Designing a minibinder for a HEPN domain-containing protein

A leucine sits at the centre of a mostly helical site on the target, a HEPN domain-containing protein from Sulfolobaceae, with an arginine and a lysine on the next turns of its helix.

Target sequence: MNNSALASEYLLRATRTLKESTEAFNDGDLYFTVVRCKETLDNIASTLLSLYAVIPESGSSVDVLGYLIESRELDRTTKAVISEIQDLWREIFPLTLLHESPTKAPSVPARQGEVDLLLKRVTSVFDKVREIFDGFHN

Starting binder, 90 residues: MSRRERIRRAGLSEEEFDRYKEEFLRLMRELLRTGDYSRMDRIIELAEKLALSPDTVQGLKDLKEFLKDMGFSKTVKPFIEGLIEEVEEW

Backbone model:
Amino acid sequence: MNNSALASEYLLRATRTLKESTEAFNDGDLYFTVVRCKETLDNIASTLLSLYAVIPESGSSVDVLGYLIESRELDRTTKAVISEIQDLWREIFPLTLLHESPTKAPSVPARQGEVDLLLKRVTSVFDKVREIFDGFHN
Amino acid sequence: MSRRERIRRAGLSEEEFDRYKEEFLRLMRELLRTGDYSRMDRIIELAEKLALSPDTVQGLKDLKEFLKDMGFSKTVKPFIEGLIEEVEEW
């Protein structure tokens, strides 16, 4: 499957995970909201990597986005979007780690308002990646 | 993967494979032309019968939901076109 078809497939997957994140938030499941946000970030990173024919060898696609900045002449908008994905990843990834503790609720490391803001930021960066994708397919 | 290997993996006779392949391509081209997702359940069924990868089958399920919620757009077009092009060569 070619780069555009693969990027499209990842973008469809990101659409699903973002929808699932929004549904989890509306249901009050904050941990699941954050888990689906993390997956959405990984899927839009994969979208960008696919557009530039980069295959991540291990780990998350977000970890590989720095390679694009170093190895390609990206426009200012695309660099800013990559930086935003990386910033969100650094905020969200630790929230998805489960800690077993006899004194703590196992799955709520953040308040509802904080999670709402994260979801809005992830939605915004998802839309920006869709715009980059669309620019490849004019 | 060769056509023979794909037929073997699908567990179909050559005649059955060609029938399902042609129906799959016809429905996918119709989807590309019209945006009408009413046949998506049949498309997914044919993908399973033709033994398309689990990731591709999930992509078709994701496509169905996208079309329901968001309609036809540039987002989905390359996936549909790419899959048609790939299967046409089988």

Nothing here is measured in a laboratory: every structure and outcome comes from a prediction model. All replacements are in the binder, and each design is built from and compared with the best design so far.

1. Problem: The binder takes isoleucine in place of Leu67, which has no lasting target contact, and serine in place of Thr75, a loop residue that touches target Leu11 and hydrogen-bonds through its backbone to target Ser8. How does it fare? Solution: It is predicted to bind worse and is dropped. The model cannot place it reliably, so contacts offer no explanation.

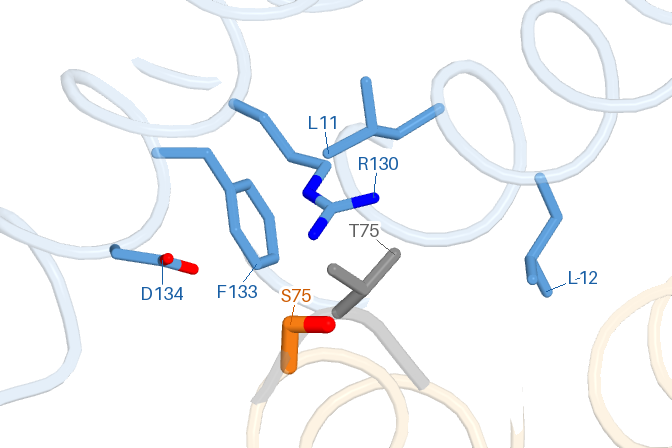
Serine (orange) in place of Thr75 (gray), laid onto the earlier pose, with target Leu11, Phe133 and Asp134 (blue). In every panel, a dashed line is a polar contact in that particular model; the text goes by what most predictions agree on, which may be fewer bonds.

2. Problem: What if serine in place of Thr75 comes with methionine in place of Leu63, a helix 4 residue that only grazes target Leu12? Solution: This design scores far above the start, and both replacements are carried forward. Met63 rests against target Leu12, while Ser75 keeps the bond to target Ser8 but loses the Leu11 contact. Flexible methionine may reach the leucine better, though neither replacement is tested alone.

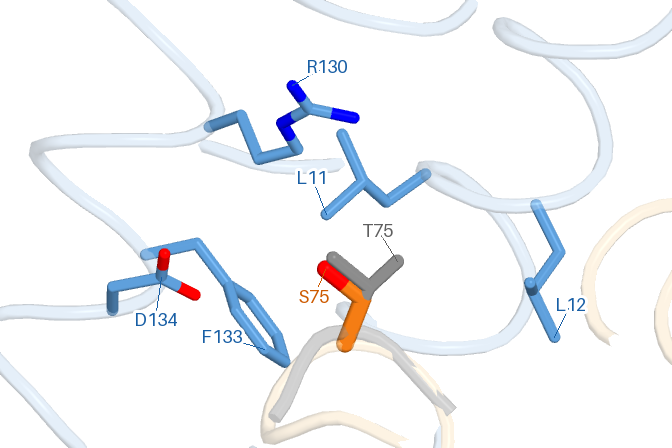
Serine in place of Thr75, with target Leu11, Leu12 and Phe133.

3. Problem: Binder Met63 now lies against target Leu12. What does glutamine in place of Met63 do? Solution: The design is expected to be a far weaker binder, so methionine stays. No dependable pose emerges. Glutamine is similar in length but polar, which suggests that this spot beside a leucine needs a nonpolar side chain.

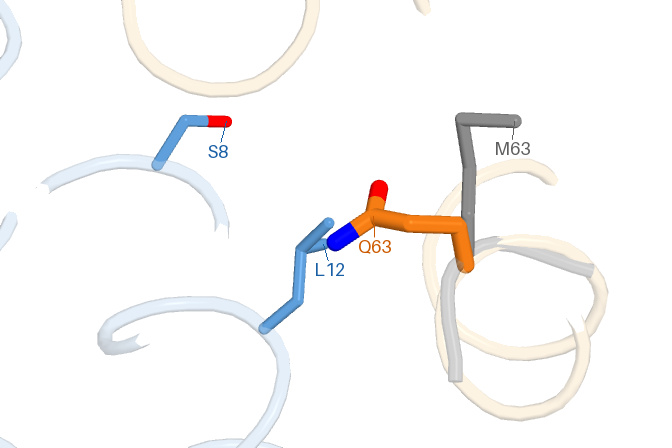
Glutamine in place of Met63, laid onto the earlier pose, with target Ser8 and Leu12.

4. Problem: In binder helix 4, Asp62 touches target Leu12 and forms a salt bridge with target Arg16, while Phe66 covers target Leu12 and Thr15. What follows from serine in place of Asp62 and methionine in place of Phe66? Solution: By the model, binding is far less likely, and the pair is discarded. The binder's placement becomes uncertain. Losing the charge pair, the aromatic surface or both could be responsible.

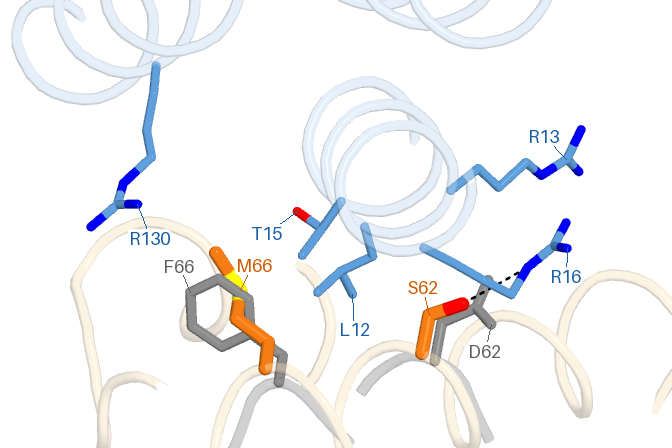
Serine in place of Asp62 and methionine in place of Phe66, with target Leu12, Thr15 and Arg16.

5. Problem: In binder helix 5, Val76 brushes target Ser8 and Leu12, and Leu83 just reaches target Met1. How about asparagine in place of Val76 and tyrosine in place of Leu83? Solution: The pair is predicted to be very harmful and is set aside. There is no trustworthy pose to inspect, but added polarity or bulk might unsettle the helix.

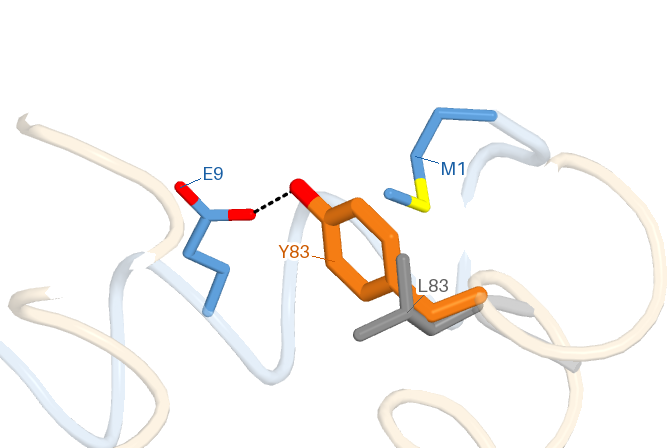
Tyrosine in place of Leu83, with target Met1 and Glu9.

6. Problem: Binder Met70 skims target Arg130, and binder Pro78 nestles among target Ser4, Ser8, Phe133 and His137. What happens with histidine in place of Met70 and isoleucine in place of Pro78? Solution: The result scores below the best design so far and is not kept. The binder relocates: His70 hydrogen-bonds to target Asp63 and touches target Trp89 and Arg90, while Ile78 meets target Pro106. Either replacement may spoil the original fit.

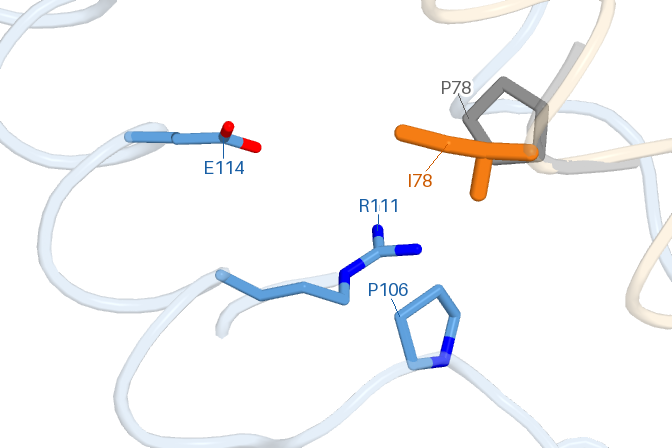
Isoleucine in place of Pro78, the old binder laid onto the new pose, with target Pro106, Arg111 and Glu114.

7. Problem: Binder Phe66 lies over target Leu12 and Thr15. What is the effect of tryptophan in place of Phe66? Solution: It is predicted to be harmless, scoring about the same, and phenylalanine is retained. Trp66 keeps those contacts and also reaches target Arg130. There seems to be room for a larger ring, but little to gain from it.

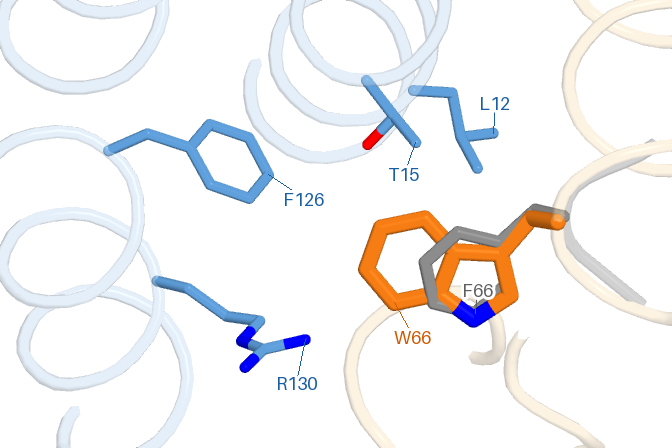
Tryptophan in place of Phe66, with target Leu12, Thr15 and Arg130.

8. Problem: Binder Pro78 sits between Ser4 and Ser8, near one end of the target chain, and Phe133 and His137, near the other. How does glutamate in place of Pro78 fare? Solution: A weaker binder is expected, so proline remains. The pose changes, and Glu78 forms a salt bridge with target Arg111. The original niche probably suits a compact ring better than a long, charged side chain.

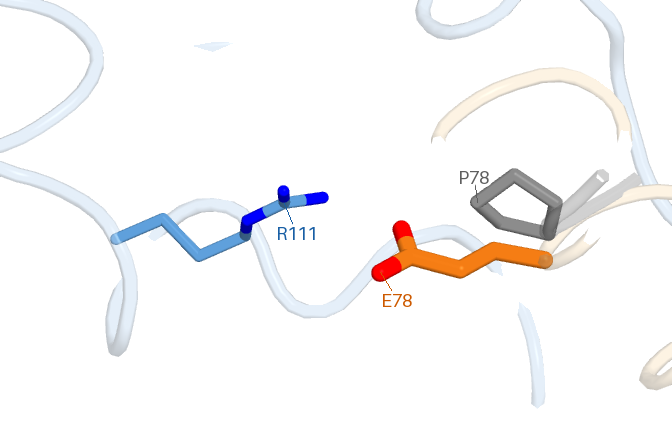
Glutamate in place of Pro78, the old binder laid onto the new pose, with target Arg111.

9. Problem: Phe79, in binder helix 5, presses against target Met1, Glu9 and Leu12, and its backbone hydrogen-bonds to target Ser8. What does tyrosine in place of Phe79 bring? Solution: The design is predicted to bind worse and is dropped. Tyr79 keeps the ring contacts but loses the hydrogen bond. Making room for the hydroxyl may nudge the backbone out of line.

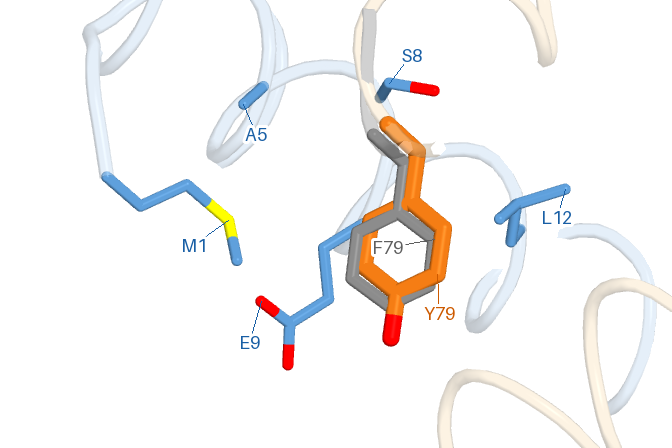
Tyrosine in place of Phe79, with target Met1, Ser8, Glu9 and Leu12.

10. Problem: Gly82, in binder helix 5, lightly touches target Met1, Asn2 and Ala5. What comes of tyrosine in place of Gly82? Solution: This design is far less likely to bind, by the model, and glycine stays. No convincing arrangement is found. The helix probably passes too close to the target to admit a large ring.

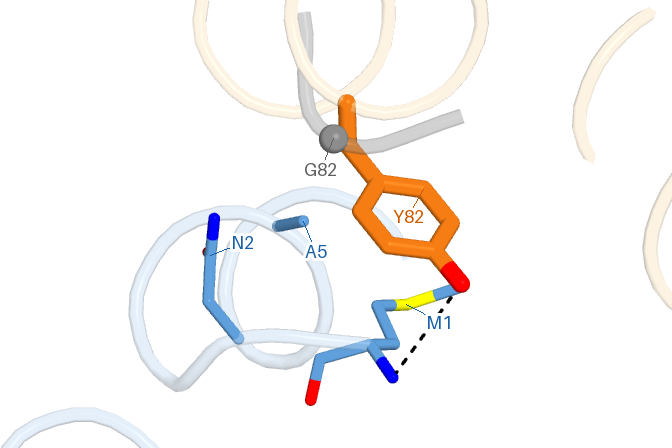
Tyrosine in place of Gly82, with target Met1, Asn2 and Ala5.

11. Problem: Binder Gln58 leans on target Arg16, and binder Phe79 on target Met1, Glu9 and Leu12. What about aspartate in place of Gln58 with serine in place of Phe79? Solution: The pair scores far below the best design so far and is discarded. In an altered pose, Asp58 has no consistent partner, while Ser79 touches target Pro94 and hydrogen-bonds to its backbone. Loss of the ring is a plausible cause, though Asp58 may contribute.

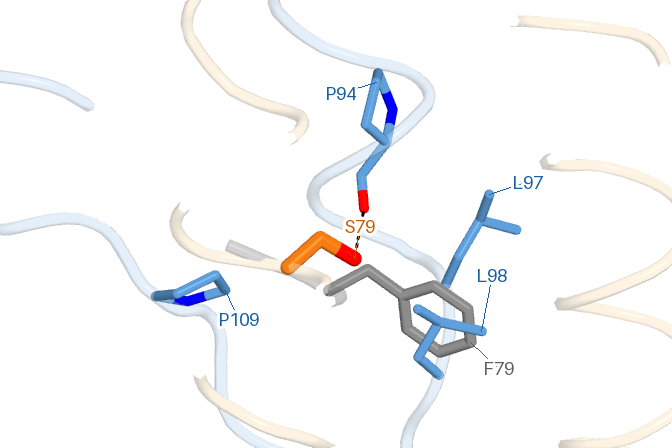
Serine in place of Phe79, the old binder laid onto the new pose, with target Pro94, Leu97 and Leu98.

12. Problem: Neither Arg9, in binder helix 1, nor Pro54, in helix 4, holds a contact with the target. What do glutamate in place of Arg9 and aspartate in place of Pro54 do? Solution: Together they are predicted to be helpful, and both are carried forward. Neither new residue steadily touches the target, so contacts do not explain the gain. An effect on the binder's overall charge or fold is possible.

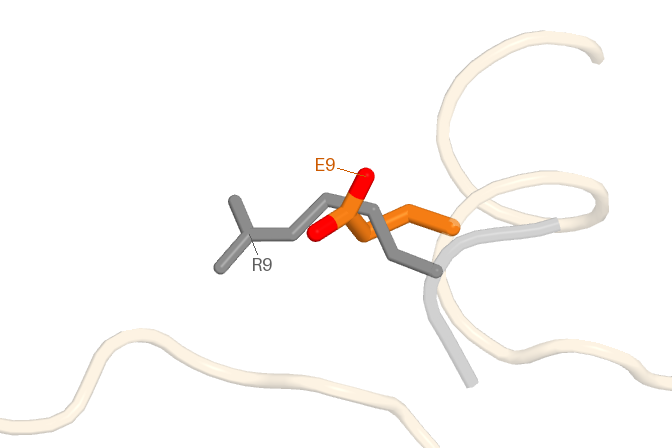
Glutamate in place of Arg9, with no target residue near enough to draw.

13. Problem: Thr56, in binder helix 4, makes only glancing contact with target Glu9. How does serine in place of Thr56 compare? Solution: It is expected to make a stronger binder, and this becomes the best design so far. Ser56 still only grazes target Glu9, while binder Asp55 comes close to that same glutamate. Like charges normally repel, so the contacts leave the gain unexplained.

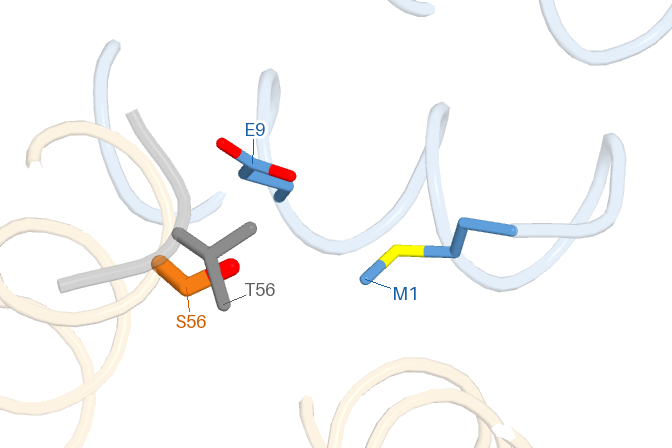
Serine in place of Thr56, with target Met1 and Glu9.

14. Problem: Binder Asp55 lies near target Glu9, and binder Phe79 covers target Met1, Glu9 and Leu12. What results from histidine in place of Asp55 and histidine in place of Phe79? Solution: Predicted binding is far worse, and neither is kept. The model settles on no clear pose. Any relief of charge repulsion may be outweighed by the smaller, more polar ring at 79, but the effects cannot be separated.

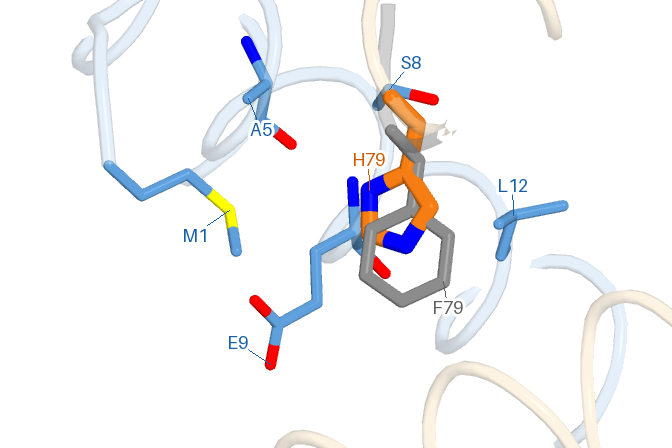
Histidine in place of Phe79, laid onto the earlier pose, with target Met1, Glu9 and Leu12.

15. Problem: In the binder's loops, Arg39 has no regular target partner, and Lys74 touches target Asp134. What happens with lysine in place of Arg39 and proline in place of Lys74? Solution: The model rates this design less likely to bind, and it is set aside. Lys39 gains no contact, and Pro74 still touches target Asp134. Stiffening the loop or removing a positive charge near that aspartate might be the cost, though Lys39 could also matter.

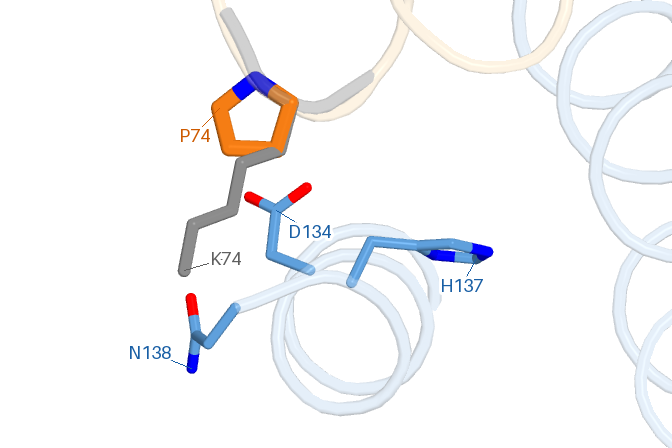
Proline in place of Lys74, with target Asp134, His137 and Asn138.

16. Problem: The backbone of binder Ser75 hydrogen-bonds to target Ser8, and neighbouring Val76 brushes target Ser8 and Leu12. How do aspartate in place of Ser75 and phenylalanine in place of Val76 fare? Solution: They are predicted to be very harmful and are dropped. The pose is too uncertain to read. A negative charge near target Asp134, or crowding by the new ring, could be the reason.

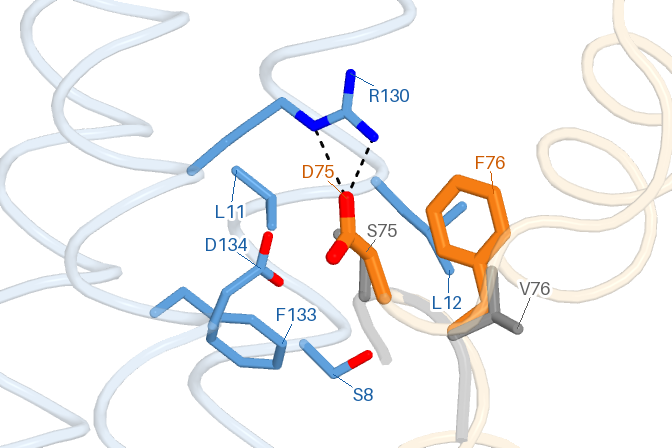
Aspartate in place of Ser75 and phenylalanine in place of Val76, with target Ser8, Leu12 and Asp134.

Design 13 is the best overall. It carries Glu9, Asp54, Ser56, Met63 and Ser75, scores far above the start and has a confidently predicted interface.

Final sequence: MSRRERIREAGLSEEEFDRYKEEFLRLMRELLRTGDYSRMDRIIELAEKLALSDDSVQGLKDMKEFLKDMGFSKSVKPFIEGLIEEVEEW

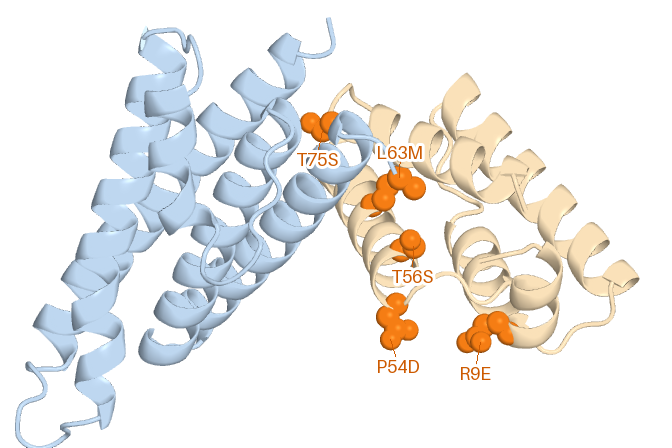
The whole final complex, with the target pale blue, the binder pale orange and side chains that differ from the start as orange spheres.

The predictions favor a binder that surrounds target Leu12 with nonpolar side chains from helices 4 and 5: methionine at 63, phenylalanine or tryptophan at 66, and phenylalanine at 79. Binder Pro78 fits beside target Phe133 and His137, and the binder's backbone at 75 and 79 hydrogen-bonds to target Ser8. Acidic side chains meet the basic end of the site, with binder Asp62 pairing with target Arg16, and binder Glu65 and Asp69 with target Lys19. Serine at 56 and the binder's Glu9 and Asp54, taken together, are also favored for reasons that remain unclear.

The predictions argue against glutamine at 63, glutamate at 78, even an added hydroxyl at 79, and bulk at 82. Replacements at 62, 74 and 76 also call for caution, although they score poorly in pairs and are never tested alone.